Nanobody substitutions against a BTB domain-containing protein

The target is a BTB domain-containing protein from Endopterygota, possibly a single domain of it: MSSQHYCLRWNNYQDNMTSVFHELLQTEAFVDVTLACNDVSLKAHKVVLSACSSYFQKLLMENPCKHPTIIMPQDVCFGDLKFIIDFVYKGEIDVSQAELELSGPE

The starting binder is a nanobody: QVQLVESGGGLVQPGGSLRLSCAASGFSSSRIYDNWYRQVPGQGLEWVTSILAPFLEFYADSVKGRFTVSRDNPKSTVSLQMNSLKPEDTGVYYCMAISLSGSPPYHWGQGTQVTVSS

Folding the sequences together gives this model.
């Protein structure tokens, strides 16, 4: 009989990591990249952006500055940026159940 | 008035390719979250892909590696490049856009038929 390895599993690992990263975003702890949109900006984590987005991964690897500033495309306003970043860190979007039931294709 | 219009559907042989387009007009606020869904005969509506341009692309497991979503902001169009098509990809493809400040927040196109058969 082959040797048996045991797998120790951290329950809720993904939820815990997501929650902590989101908290670090909100408190600007350990941030190392600035995303600028017109005259406002938001700070975030290179590793999170790179893990979630091949666009950011390529961009950040091509510019290995300690704390780069990335200028958003001109059609991305700050509200859009905040929404996208929250989605990146949470992995989910809240939608109204009533609006979803009414909006389907017909 | 908000309007989404799909185009590019048609009949194609298995292994073939199609490129769908979704043209958007009438949005008064930012549109940042675009989606493709499909209605497969005898099944419910199925999510295919989403894009939060230019940053994020997501794909259903059944289409990963074969489909590519993209967005052309100057033209207000979202495209779906479908390669290596299979008969199970047959269906009506709908684009759907989410507007952060819209009411209603969801906007659907009328659909375009994709048929994959020999």
């Amino acid at each position: 009989m082959s040797s048996q390895h045991y797998c120790l599993r951290w329950n809720n690992y993904q939820d815990n990591m997501t929650s902590v990263f989101h908290e670090l975003l909100q408190t600007e702890a350990f941030v190392d990249v600035t995303l600028a949109c017109n005259d406002v900006s938001l700070k975030a984590h290179k590793v999170v952006l790179s893990a979630c987005s091949s666009y950011f991964q390529k961009l950040l690897m091509e510019n290995p500055c300690k704390h780069p500033t990335i200028i958003m495309p001109q059609d991305v306003c700050f509200g859009d940026l905040k929404f996208i970043i929250d989605f990146v860190y949470k992995g989910e979007i809240d939608v109204s159940q009533a609006e979803l039931e009414l909006s389907g294709p017909e | 008035q908000v309007q989404l219009v799909e185009s590019g559907g048609g009949l194609v042989q298995p292994g073939g390719s199609l490129r769908l387009s979704c043209a958007a007009s009438g949005f008064s606020s930012s549109r940042i979250y675009d989606n493709w869904y499909r209605q497969v005969p005898g099944q419910g509506l199925e999510w295919v892909t989403s894009i939060l341009a230019p940053f994020l692309e997501f794909y259903a497991d059944s289409v990963k590696g074969r489909f590519t979503v993209s967005r052309d902001n100057p033209k207000s169009t979202v495209s779906l490049q479908m390669n290596s098509l299979k008969p199970e990809d047959t269906g009506v493809y709908y684009c759907m856009a989410i507007s952060l400040s819209g009411s209603p927040p969801y906007h659907w196109g009328q659909g375009t038929q994709v048929t994959v058969s020999s």

The site is largely helical. Its hydrophobic residues include target Leu49, Phe56, Met72, Val76, Phe83, Ile84 and Phe87, and its polar ones include Ser53, Ser54, Asp75 and Asp80. Numbering is sequential along each chain and follows no antibody scheme.

Every structure, gain, loss and neutral effect here is computed rather than measured. Each design is made from and compared with the parent, the best design so far.

Design 1. What does p.Ser101Gly in CDR3 do for the starting nanobody? Result: It is predicted to be neutral. Neither version can be placed reliably on the target, so there are no contacts to compare. The starting sequence remains the parent.

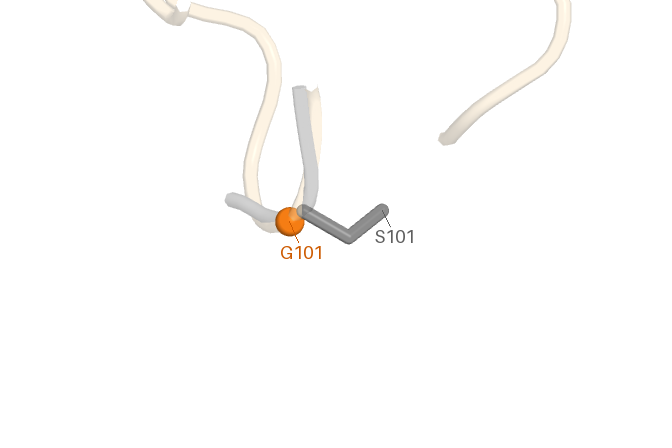
Close-up of p.Ser101Gly, old side chain gray and new orange; target residues, blue in these views, are too distant to appear here. Each close-up shows one of several predicted models, with close polar atoms joined by dashes; the description keeps to bonds found in a majority of the models.

Design 2. What if CDR2 takes p.Ala53Leu, p.Pro54Phe and p.Leu56Asn together? Result: The trio is expected to enhance affinity, and this design becomes the parent. A defined binding pose emerges. Binder Leu53 rests against target Ile84, while binder Phe54 nestles among target Phe56, Met72, Pro73 and Val76 and hydrogen-bonds through its backbone to target Ser53. Binder Asn56 pairs backbone to backbone with target Cys52 and makes further hydrogen bonds to Cys52 and Ser54. Larger hydrophobic groups plausibly fill a nonpolar surface while asparagine satisfies its polar edge, but no single substitution can take the credit.

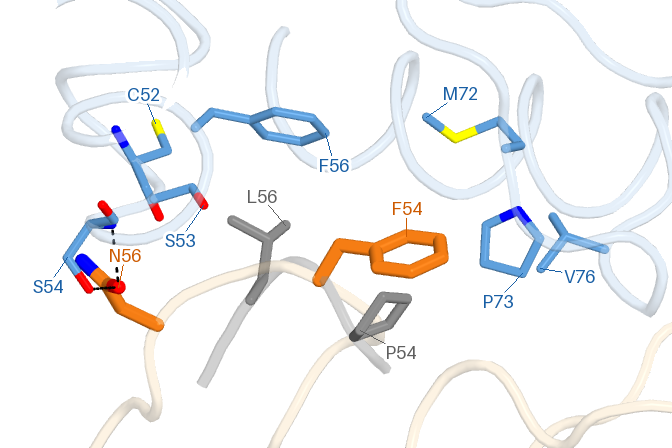
The substitutions p.Leu56Asn and p.Pro54Phe, with target Cys52, Ser53, Ser54, Phe56, Met72, Pro73 and Val76.

Design 3. How does the parent respond to p.Ile32Lys in CDR1, with p.Leu52Asp and p.Phe54Val in CDR2? Result: The design is predicted to bind far more weakly, and no reliable pose remains. In the parent, binder Ile32 lies against target Asp80, Phe83 and Ile84, and binder Leu52 against target Ile84 and Phe87. Burying charges on this mostly nonpolar surface is probably costly, and valine lacks the reach of phenylalanine.

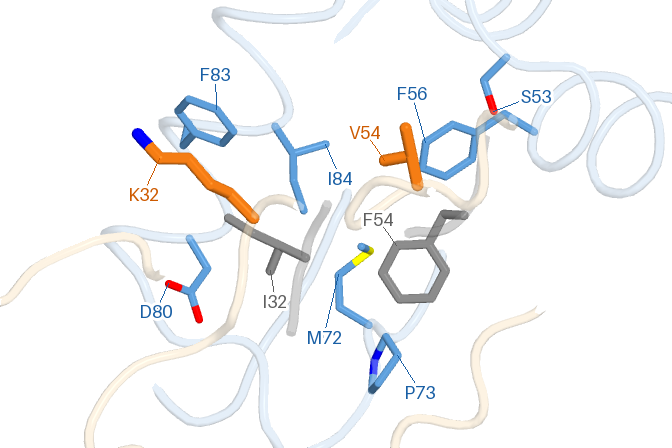
The substitutions p.Phe54Val and p.Ile32Lys, with target Phe56, Met72, Pro73, Asp80, Phe83 and Ile84.

Design 4. What about p.Ile32Leu, p.Leu52Phe and p.Phe54His at the same positions? Result: These are predicted to be strongly deleterious, and the pose again becomes uncertain. Binder positions 32 and 52 stay hydrophobic but change shape, while histidine puts a more polar ring at 54. Either shape or polarity could be responsible.

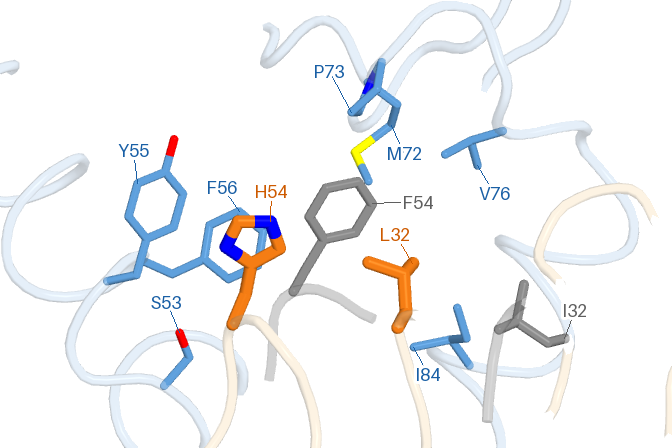
The substitutions p.Phe54His and p.Ile32Leu, with target Tyr55, Phe56, Met72, Pro73, Val76 and Ile84.

Design 5. What follows from p.Phe54Ile together with p.Ile98Val and p.Tyr106Phe in CDR3? Result: The combination is expected to reduce affinity. In the parent, binder Ile98 only grazes target Phe83 and Ile93, and binder Tyr106 meets target Ser103. The new design cannot be placed with confidence. Branched isoleucine may be a poor stand-in for the flat ring at 54, though the CDR3 changes could also contribute.

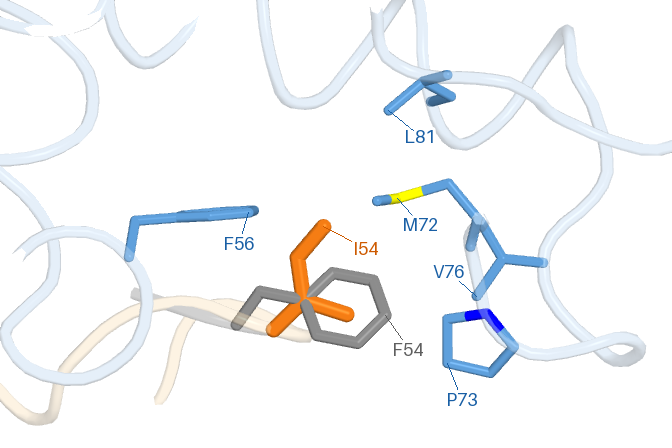
The substitution p.Phe54Ile, with target Phe56, Met72, Pro73, Val76 and Leu81.

Design 6. How do p.Leu53Ile and p.Phe54Gly fare? Result: They are predicted to destabilize the complex greatly, leaving no dependable pose. Glycine has no side chain to offer target Phe56, Met72, Pro73 and Val76, and isoleucine alters the branching beside target Ile84. Loss of the ring is a likely cause, although it is not tested alone.

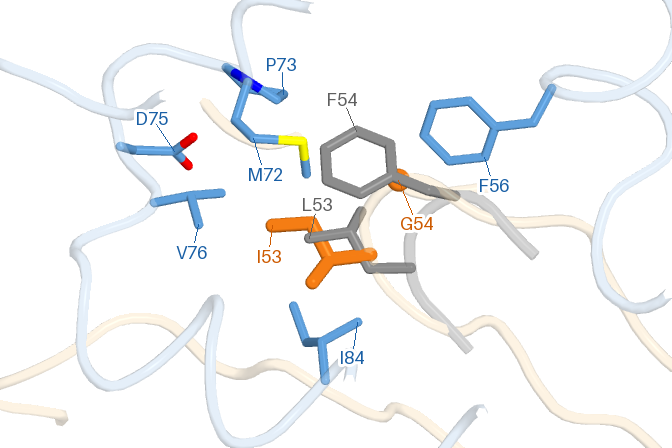
The substitutions p.Phe54Gly and p.Leu53Ile, with target Phe56, Met72, Pro73, Val76 and Ile84.

Design 7. Does p.Ser30Asn in CDR1 make a difference? Result: The design is predicted to bind more tightly and becomes the parent. Binder Ser30 hydrogen-bonds to both the backbone and the side chain of target Asp75, whereas asparagine keeps only the bond to the backbone. These contacts do not explain the gain.

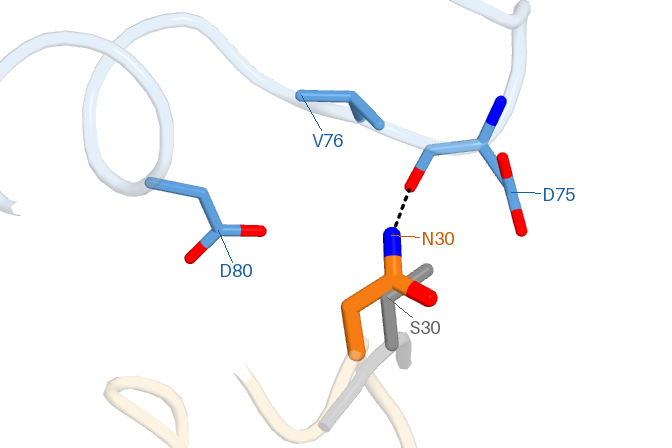
The substitution p.Ser30Asn, with target Asp75, Val76 and Asp80.

Design 8. What happens when p.Phe58Arg in CDR2 accompanies p.Ser101Gly? Result: The pair is expected to enhance affinity greatly, and both are carried forward. Neither position holds a lasting contact with the target before or after, so any explanation is indirect, perhaps a change in loop conformation or overall charge. The glycine appears neutral in design 1, but that background has no settled pose, so arginine cannot be given sole credit.

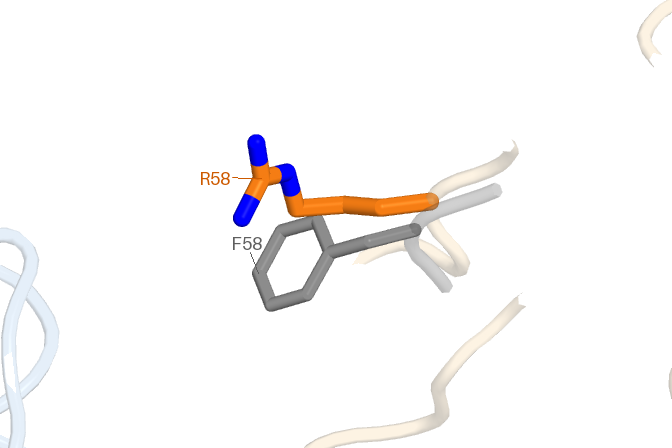
The substitution p.Phe58Arg, with no target residue near enough to draw.

Design 9. What is the effect of p.Phe55Val alone, in CDR2? Result: Much weaker binding is predicted. Binder Phe55 sits among target Leu49, Cys52, Ser53, Phe56, Ile84, Ile85 and Val88. Valine gives up all of these and touches only target Phe87. Other contacts shift too, with binder Tyr33 moving from target Phe87 to Phe83. Because this substitution stands alone, it is good evidence that the hydrophobic pocket favors a large side chain.

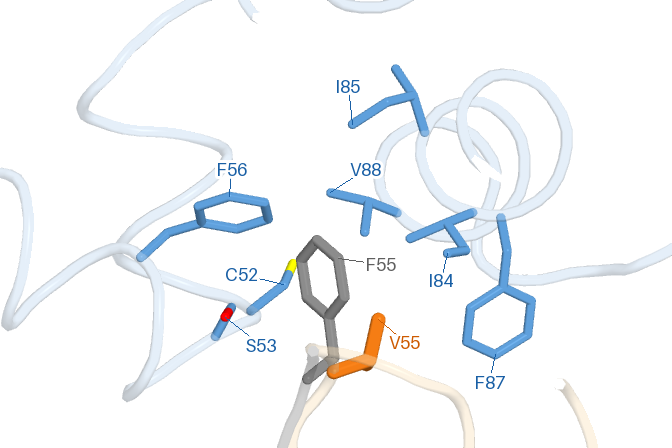
The substitution p.Phe55Val, with target Cys52, Phe56, Ile84, Ile85, Phe87 and Val88.

Design 10. What if p.Asn30Ser restores the original serine? Result: The reversal is predicted to be neutral, and the parent keeps asparagine. Both residues hydrogen-bond to the backbone of target Asp75. Binder Tyr106 loses touch with target Leu100, and binder Trp108 with target Pro105, at no evident cost. The advantage of asparagine in design 7 may therefore depend on the surrounding sequence.

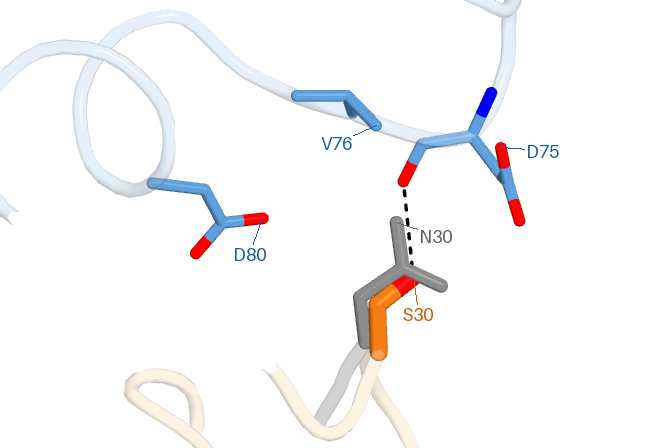
The substitution p.Asn30Ser, with target Asp75, Val76 and Asp80.

Design 11. Where do p.Ile32Tyr and the CDR2 substitution p.Glu57Pro lead? Result: They are expected to reduce affinity sharply. Binder Tyr32 adds a hydrogen bond to target Asp80 but loses isoleucine's contact with target Phe83, and binder Leu53 parts from target Ile84. Binder position 57 makes no persistent contact in either form, though proline could strain the loop. The new bond apparently fails to repay these changes.

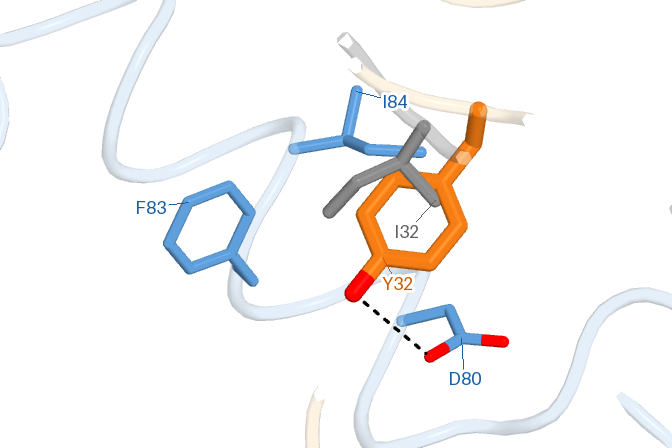
The substitution p.Ile32Tyr, with target Asp80, Phe83 and Ile84.

Design 12. And p.Ile32Tyr with p.Ser103Arg and p.Pro105Ser in CDR3? Result: This set is predicted to be strongly deleterious. Binder Tyr32 hydrogen-bonds to target Asp80 and the Asp75 backbone, again leaving Phe83. Binder Ser105 lacks proline's contact with target Val95, binder Arg103 finds no stable partner, and binder Leu53 again loses target Ile84. Nonpolar packing seems to be traded for polar contacts, which must compete with water.

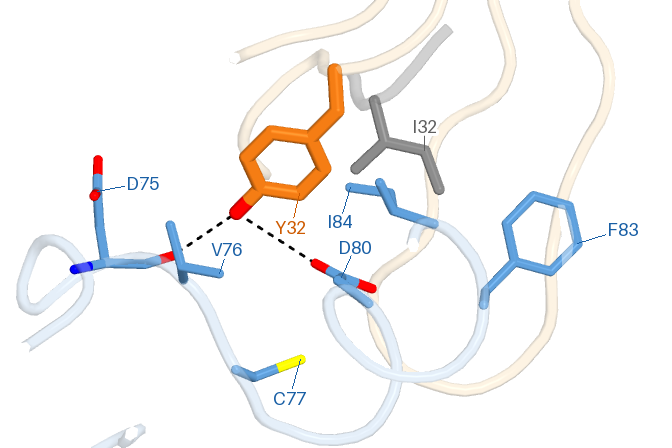
The substitution p.Ile32Tyr, with target Asp75, Val76, Cys77, Asp80, Phe83 and Ile84.

Design 13. What comes of p.Phe55Ser with p.Ile98Val and p.Leu100Thr in CDR3? Result: A large destabilization of the complex is predicted. Binder Ser55 hydrogen-bonds to the backbone of target Cys52 but retains none of the ring's packing. Binder Val98 and Thr100 still touch target Phe83, and the threonine adds a hydrogen bond to target Asp80. In light of design 9, the vacated pocket is the likeliest cause.

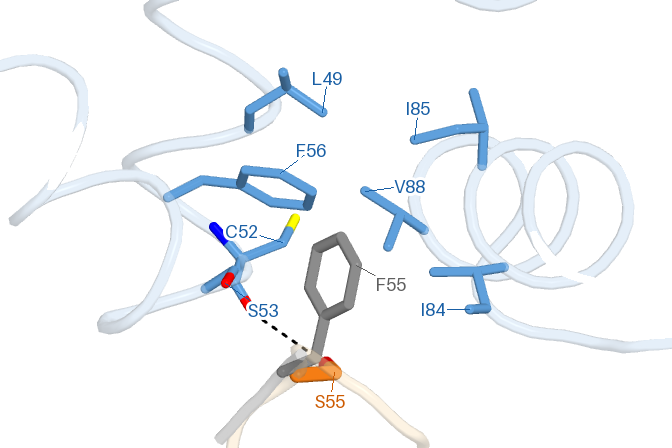
The substitution p.Phe55Ser, with target Leu49, Cys52, Phe56, Ile84, Ile85 and Val88.

Design 14. How does p.Ile32Tyr behave alongside p.Gly102Pro in CDR3? Result: The design is predicted to bind far more weakly. This time binder Tyr32 keeps the contacts with target Asp80, Phe83 and Ile84, and binder position 102 has no regular partner before or after. The contacts leave the loss unexplained. Crowding by the ring and stiffening of CDR3 are both possible.

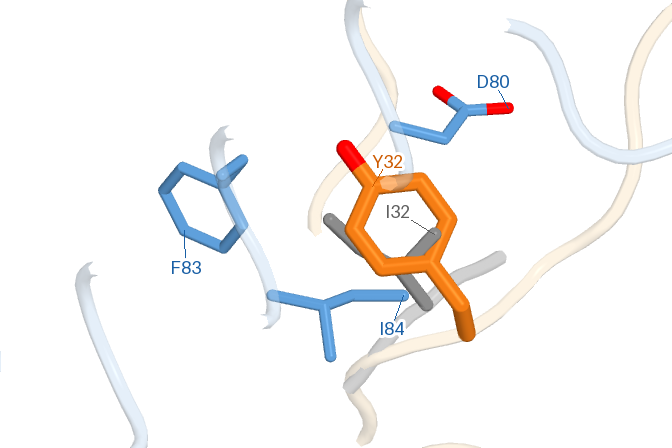
The substitution p.Ile32Tyr beside target Asp80, Phe83 and Ile84.

Design 15. What does p.Ser99Glu in CDR3 bring? Result: It is expected to reduce affinity. Neither residue engages the target consistently, and binder Leu100 even gains a contact with target Asp80, so the contacts offer no clear reason. An added negative charge may be unwelcome at a site that carries acidic residues.

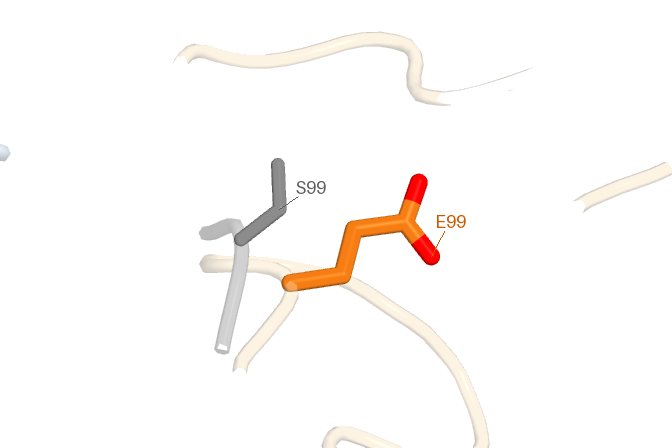
The substitution p.Ser99Glu, with no target residue near enough to draw.

Design 16. What if CDR1 takes both p.Asn30Glu and p.Ile32Tyr? Result: The pair is predicted to be strongly deleterious, and no trustworthy pose is found. Glutamate replaces a neutral residue bonded to the backbone of target Asp75, where like charges could repel. The tyrosine may add a problem of fit, but the two effects cannot be separated.

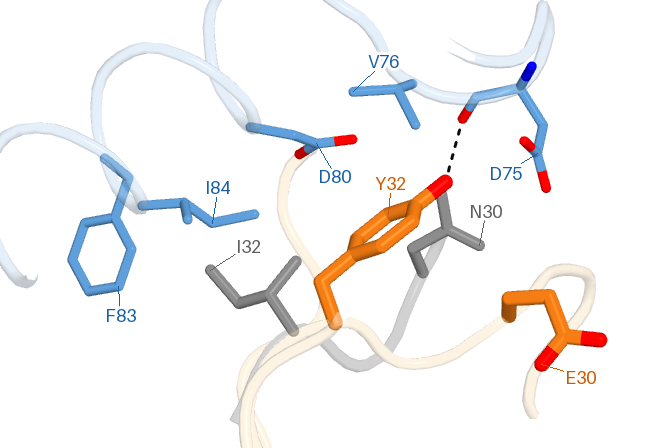
The substitutions p.Ile32Tyr and p.Asn30Glu, with target Asp75, Val76, Asp80, Phe83 and Ile84.

The best overall is design 8, which carries p.Ser30Asn, p.Ala53Leu, p.Pro54Phe, p.Leu56Asn, p.Phe58Arg and p.Ser101Gly. It is predicted to bind far more tightly than the starting nanobody, and its interface is modelled with moderate confidence.

Its sequence is: QVQLVESGGGLVQPGGSLRLSCAASGFSSNRIYDNWYRQVPGQGLEWVTSILLFFNERYADSVKGRFTVSRDNPKSTVSLQMNSLKPEDTGVYYCMAISLGGSPPYHWGQGTQVTVSS

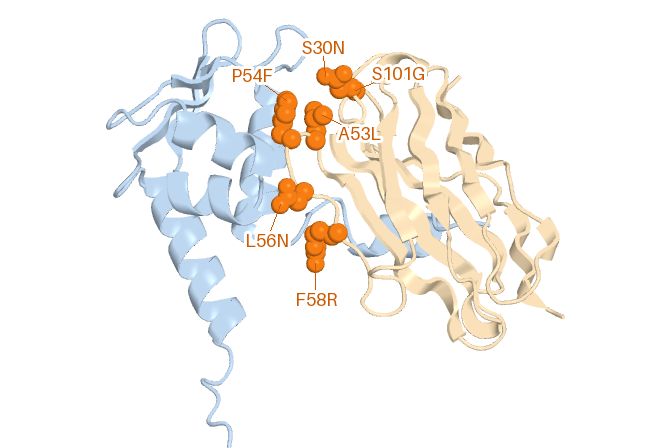
The whole final complex, target pale blue and binder pale orange, with side chains that differ from the start as orange spheres.

What, then, does this target want? The predictions favor a hydrophobic CDR2 with a polar edge. Binder Phe55 fills the pocket around target Leu49, Phe56 and Val88, binder Phe54 covers target Met72, Pro73 and Val76, and binder Asn56 hydrogen-bonds to target Cys52 and Ser54. The case for Phe55 is the most direct, since Phe54 changes only in combination with other residues.

Around this core, the favored binder lays aliphatic Ile32, Leu52, Leu53, Ile98 and Leu100 along the target helix bearing Phe83, Ile84 and Phe87. Binder Pro105, Tyr106 and Trp108 extend the interface toward the target's C-terminal end. A small, neutral hydrogen-bonding residue suits binder position 30, and binder Arg58 and Gly101 are favored as a pair despite making no lasting contact.

The predictions argue against shrinking binder Phe55 or placing glutamate at binder position 99. With less certainty about individual causes, they also disfavor replacing binder Phe54, putting tyrosine at 32, or adding charge at 32 and 52. In these designs, extra hydrogen bonds are not predicted to make up for lost hydrophobic packing.